An arginine projects from a helix of the target, a MarR family winged helix-turn-helix transcriptional regulator from Burkholderiales, into a site that mixes charged and hydrophobic side chains. A 63-residue minibinder meets this site mainly through two helices. All structures and binding outcomes here come from computation, not experiment.

Target sequence: MNDQAGSGHIDLRDQPGHLIRRAHQIAIAVFHHHLGREVTPIQYAVLRILQDSPGIDQVTLARQAALDTSTTADIAARLDAKGWIERQVLARGQRSLRLTPQGAAILAELVPAIRSVQAELLGRLADDEQAELLRLLRKFAGEDAAADE

Starting binder: MSYREARRLLEAIKAFLERLKEKVREAYRNGEISERTYRERMSILNYAIDDAIEAHTDAQLGF

Predicted complex (target, then binder):
């Protein structure tokens, strides 16, 4: 044990949970700086999932967004109220979700701001460091295993 | 706080904010506030709903 820890704890600056919490706070702040308050980070992610996978149901959306189904329903209701998605009730009460033309247009309008977010978040990293960070984050989050389902 | 307790809190906050939105709609319908004031208040309340859902999600993920 080194004297700096004093208590037997690992240095806080070397604890991934602390670093991830700080990185998340930075990412949220940078997102709002460039996109304002009209879309939230999770709303943006849901719109992007629906852009890539139109017509999926809410259970599938929840899984892809890594959210519980109640939260996913809340977010879908907010996006529907904004006119950005539509929900079609299927025969067994399942809901098929897709972007509206307005939702697709909003995503297209956000491209420059999203590029600015990307640049600000990664801008102190060299290109190879950016690629390695993304690789390691996907590995840490288990996204390769989730893709097999 | 348990997930179920967090869920109940979020639902209460959403319900409260929706009631405030209804009061703002009523005030505008009755001519008590201008269109500009209506839009400003509705924008604030809608941002608050979005923020509550985001905060709930962050808390469930451990942030």

That arginine, target R78, forms a salt bridge with binder D50. Each candidate makes substitutions in the incumbent, the best binder so far, and is compared with it.

The predicted binding outcome for Y3→F + K14→M + D58→H is a wash, so the starting design stays. Hydrogen bonds to target D68 and H24 and a salt bridge to target D74 all give way to packing against the same residues, which may compensate.

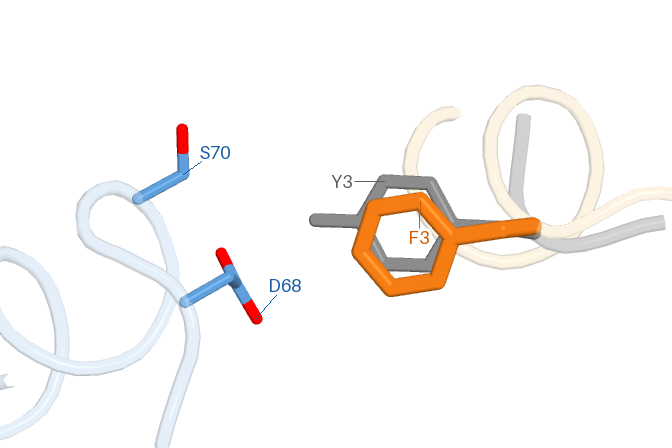
Y3→F beside target D68 and S70, with the old side chain gray, the new one orange and target residues blue. The close-ups each come from a single predicted structure, whose polar contacts are dashed; a bond that most other predictions lack is treated as absent in the text.

The T57→I candidate's affinity is estimated to be higher than the incumbent's. On binder helix 2, threonine touches only target I42, whereas isoleucine also reaches L67 and T71. The larger, nonpolar side chain probably fills this largely hydrophobic patch better, and it is carried forward.

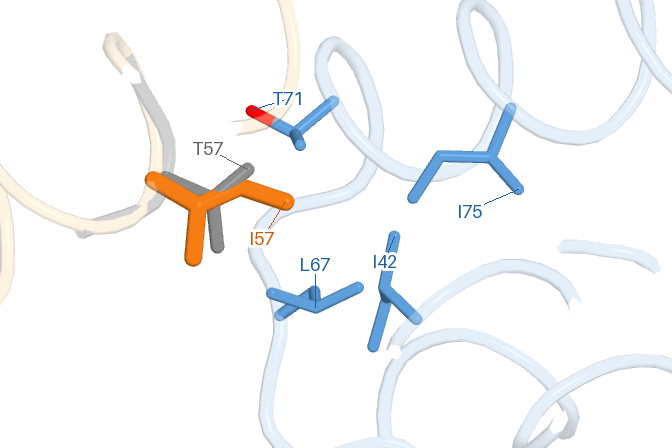
T57→I among target I42, L67, T71 and I75.

Set against the incumbent, L10→F + E11→D + K21→R is predicted to bind less well. On binder helix 1, F10 rests against target D74 and D11 avoids that residue's like charge, but R21 still lies near the positive target R78. Binder I53 trades target R78 for I75. These contacts do not clearly explain the loss.

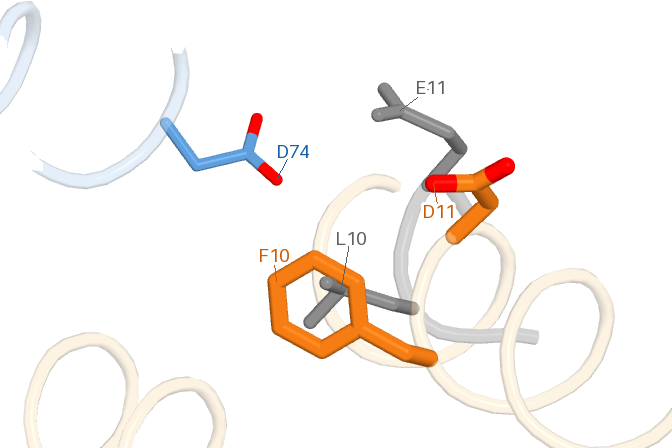
L10→F + E11→D near target D74.

For E54→M, the computed outcome is a wash, and glutamate is retained. Methionine gives up hydrogen bonds to target T40 and the I42 backbone, yet still packs against both residues and adds P41. Close packing here can apparently offset the lost polar contacts.

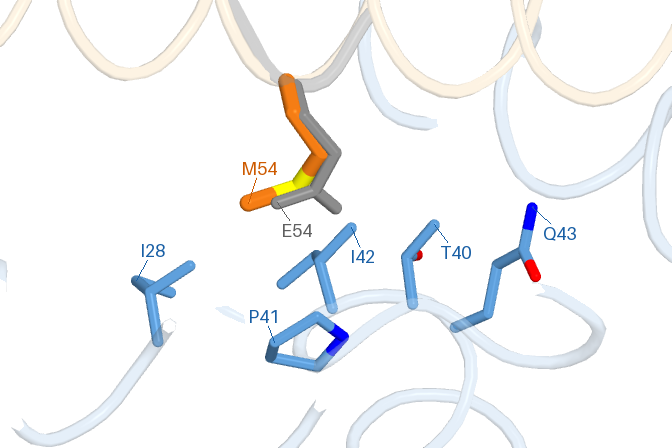
E54→M beside target T40, P41 and I42.

The affinity of R7→E + L10→A + D50→G is estimated to be far lower, and the candidate cannot be placed reliably on the target. In the incumbent, R7 pairs with target D74, and D50 with target R78 and K82. Reversing one charge and deleting the other plausibly removes important anchors, though the effects are not separated.

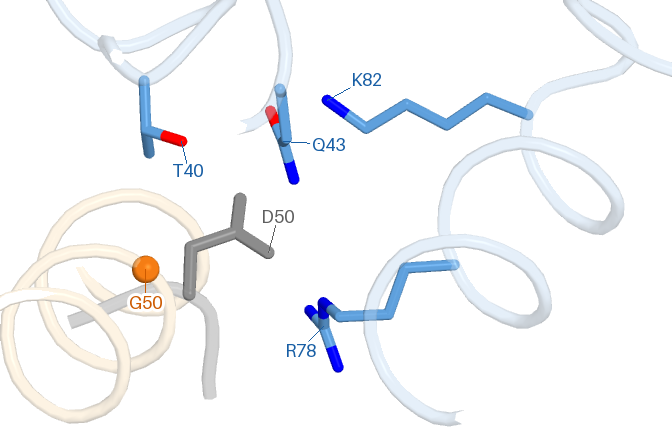
D50→G with target T40, Q43, R78 and K82.

Compared with the incumbent, E11→R + E54→G shows inferior modelled binding. Binder R11 finds no lasting partner, and G54 loses the hydrogen bonds and packing at target T40 and I42. Unlike methionine, glycine offers no replacement surface, a likely reason for the decline.

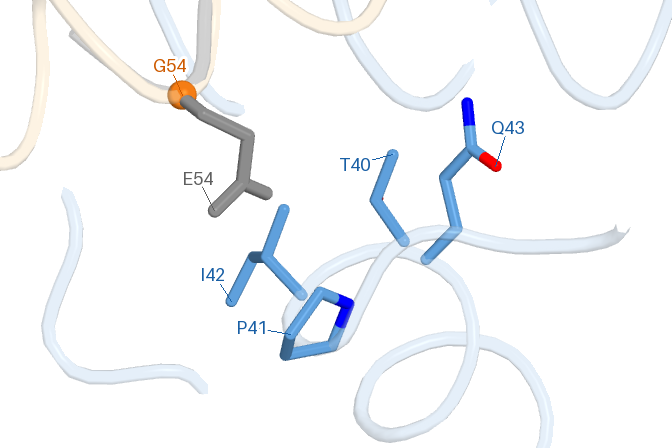
E54→G beside target T40, P41, I42 and Q43.

The predicted outcome for Y47→F + I49→A + E54→Y is a loss. Binder F47 only grazes target R37, while A49 still meets target R78. Binder Y54 lies against target I28, P41 and I42 but leaves T40, suggesting that bulk alone cannot replace glutamate.

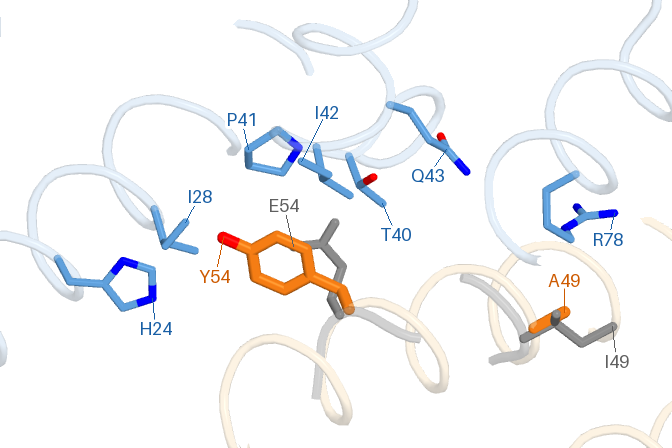
E54→Y + I49→A with target I28, T40, P41, I42 and R78.

The D50→E candidate's affinity is estimated to be lower than the incumbent's. Glutamate keeps the hydrogen bond to target Q43 and the salt bridges to R78 and K82, but no longer packs against T40. Since the charge is unchanged, the shorter aspartate seems to fit better.

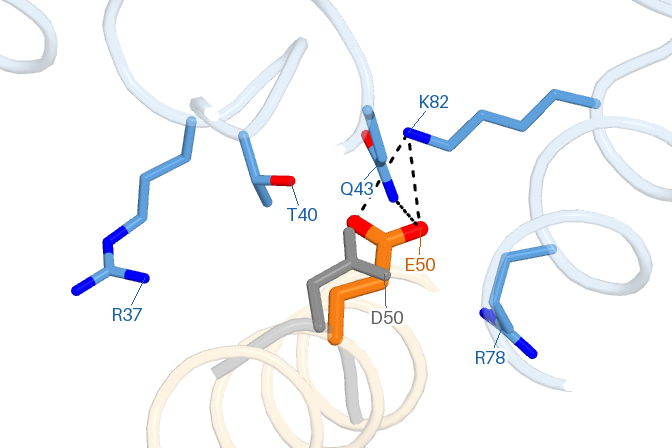
D50→E among target T40, Q43, R78 and K82.

Against the incumbent, E11→S + N46→F + E54→L is computed to be inferior. Binder F46 gains packing against target R78 and K82, but L54 loses target T40 and I42 and merely brushes H32 and P41. Branched leucine may be unable to lie where flexible methionine does.

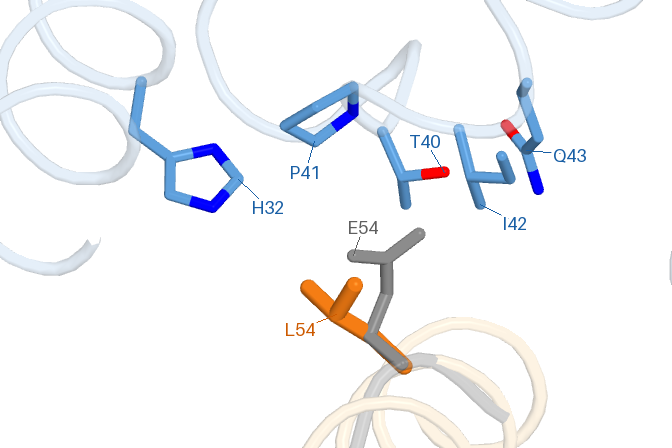
E54→L near target H32, T40, P41 and I42.

The modelled outcome for Y47→I + F63→L is a gain, and both substitutions are kept. Binder I47 rests on target R37 as tyrosine did, while the terminal L63 keeps target H24 but releases I20 and R21. A backbone hydrogen bond appears between binder N46 and target R78. The contacts offer no clear reason for the gain.

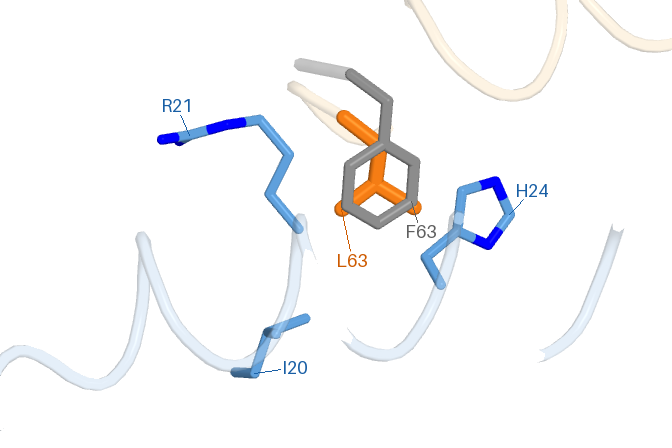
F63→L beside target I20, R21 and H24.

The affinity of I47→F + I53→V + L63→F is estimated to be far below the new incumbent's. The phenylalanines add contacts, F47 with target E38 and F63 with target I20 and R21, whereas V53 keeps target D74 but loses R78. Shortening this central side chain may contribute, as may restoring aromatic rings at the other positions.

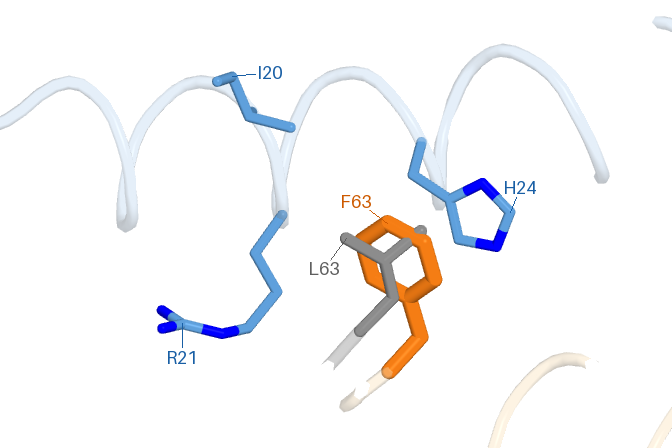
L63→F beside target I20, R21 and H24.

Set against the incumbent, L9→R + S43→R + L61→A has superior predicted binding and replaces it. Binder positions 9 and 61 make no persistent target contact before or after. Binder R43 reaches target E38, which serine did not, making this new salt bridge the likeliest contributor, although it is not tested alone.

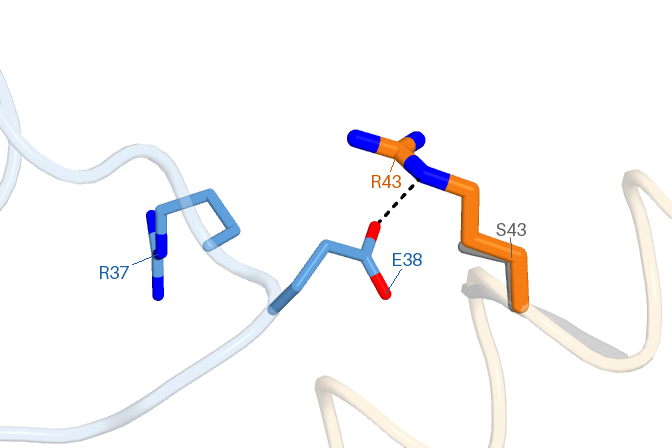
S43→R near target R37 and E38.

The computed outcome for K14→M + R41→K + D51→E is a gain, and all three are carried forward. Binder M14 exchanges a salt bridge for packing against target D74, and binder E11 no longer sits near that like charge. Binder E51 preserves the salt bridge to target R37, while K41 stays out of the interface. Since M14 also appears in an earlier neutral candidate, the credit cannot be assigned.

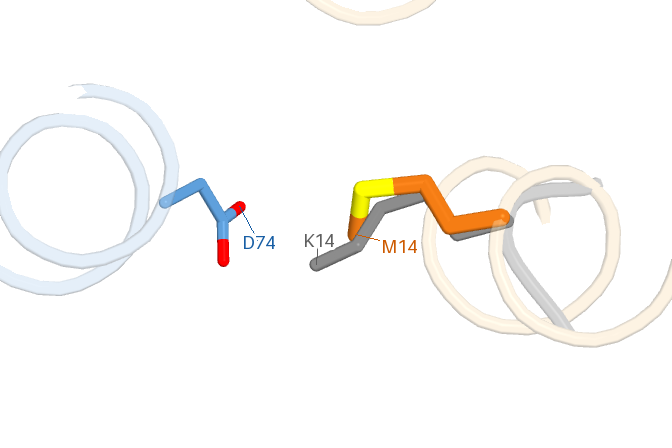
K14→M beside target D74.

The affinity of R7→K + R43→M + E51→F is estimated to be far lower than the incumbent's. Binder K7 still pairs with target D74 and adds hydrogen bonds to S70 and T71. Binder M43 and F51, however, lose contact with the target, so the missing salt bridges to its E38 and R37 are the probable cost.

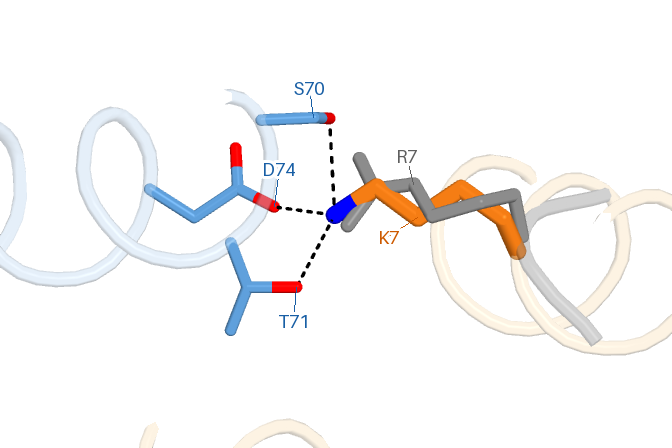
R7→K with target S70, T71 and D74.

Compared with the incumbent, L10→F + E54→A + D58→N is predicted to be far inferior. Binder A54 no longer reaches target T40 or I42, and N58 loses the hydrogen bond to target H24. Binder F10 only skims target D74, which M14 now leaves. The decline may reflect these losses together.

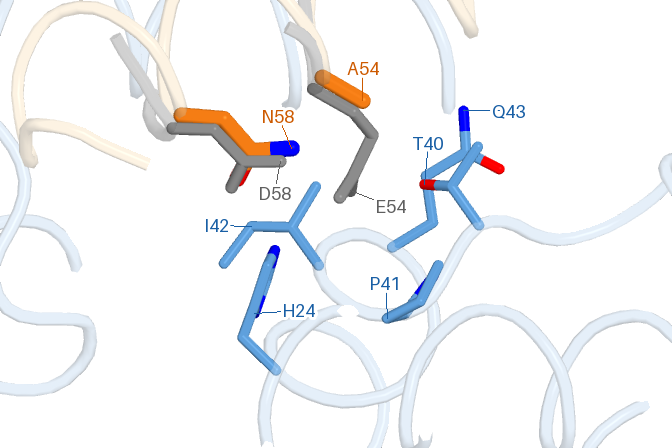
E54→A + D58→N with target H24, T40 and I42.

The modelled outcome for M14→Y + E51→Y is a large loss. Binder Y14 spans target D74 and R78, and Y51 engages target H32 and T40. Yet target R37 loses both its salt bridge and its packing with binder I47, which the new contacts apparently do not repay.

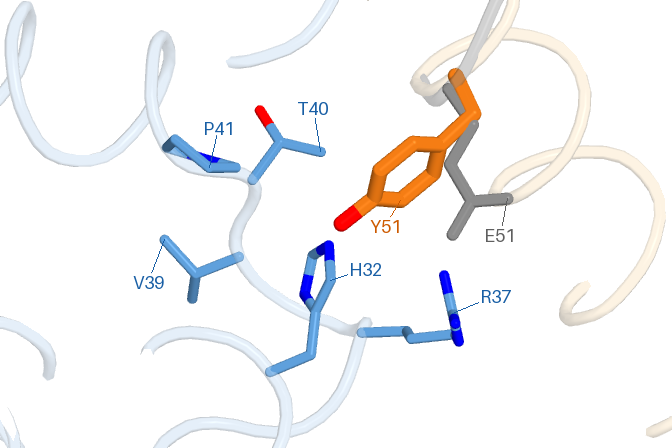
E51→Y near target H32, R37 and T40.

The affinity of E51→R + I53→G + I57→R is estimated to be far lower, with no dependable bound arrangement. Judging from the incumbent, R51 would face the like charge of target R37, G53 would remove central packing, and R57 would push a charge against target I42 and L67.

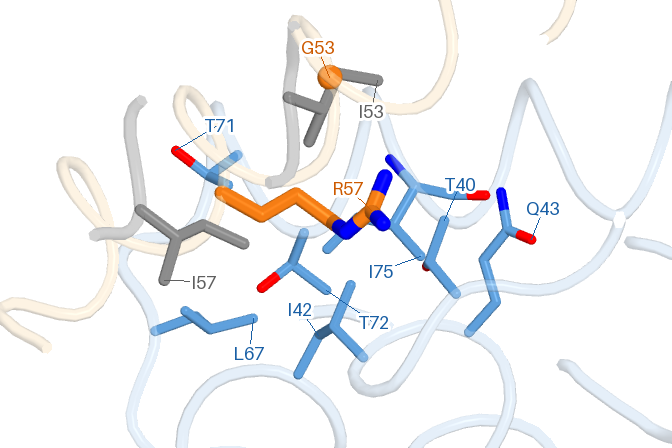
I57→R + I53→G, laid onto the incumbent's pose, with target I42, L67, T71 and I75.

Set against the incumbent, N46→I + D58→G shows far weaker computed binding. Binder I46 keeps the backbone hydrogen bond to target R78 but loses the side-chain one, and G58 abandons target H24. Either loss could matter, and glycine may also destabilize the helix.

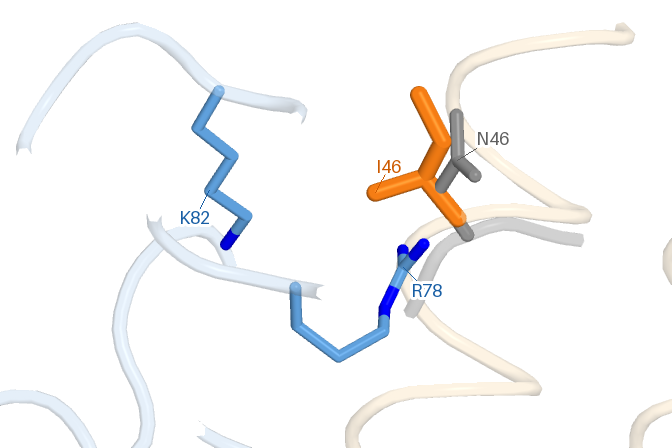
N46→I beside target R78 and K82.

The best design overall carries L9→R + K14→M + R41→K + S43→R + Y47→I + D51→E + T57→I + L61→A + F63→L. It is predicted to bind far better than the start, with a confidently modelled interface.

Final binder: MSYREARRRLEAIMAFLERLKEKVREAYRNGEISERTYREKMRILNIAIDEAIEAHIDAQAGL

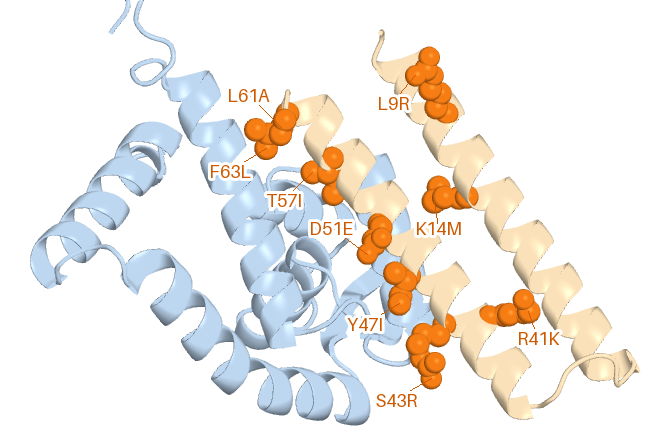
The final complex, with the target pale blue, the binder pale orange and side chains that differ from the start as orange spheres.

The predictions favor an interface carried by binder helix 2, with isoleucine at 57 against target I42, L67 and T71, and aspartate rather than glutamate at 50 against target Q43, R78 and K82. Binder position 54 appears to need a side chain that covers both target T40 and I42, as glutamate and methionine do.

Less directly, combined substitutions favor isoleucine at binder position 53, arginine at 43 for target E38, an acid at 51 for target R37, asparagine at 46 for target R78 and aspartate at 58 for target H24. Aliphatic residues at binder positions 47 and 63 fare well together, while R7 and M14 on helix 1 cover target D74. The predictions disfavor candidates that reverse paired charges, cut interface side chains back to glycine or alanine, or put an aromatic ring at binder position 51, even when it makes new contacts.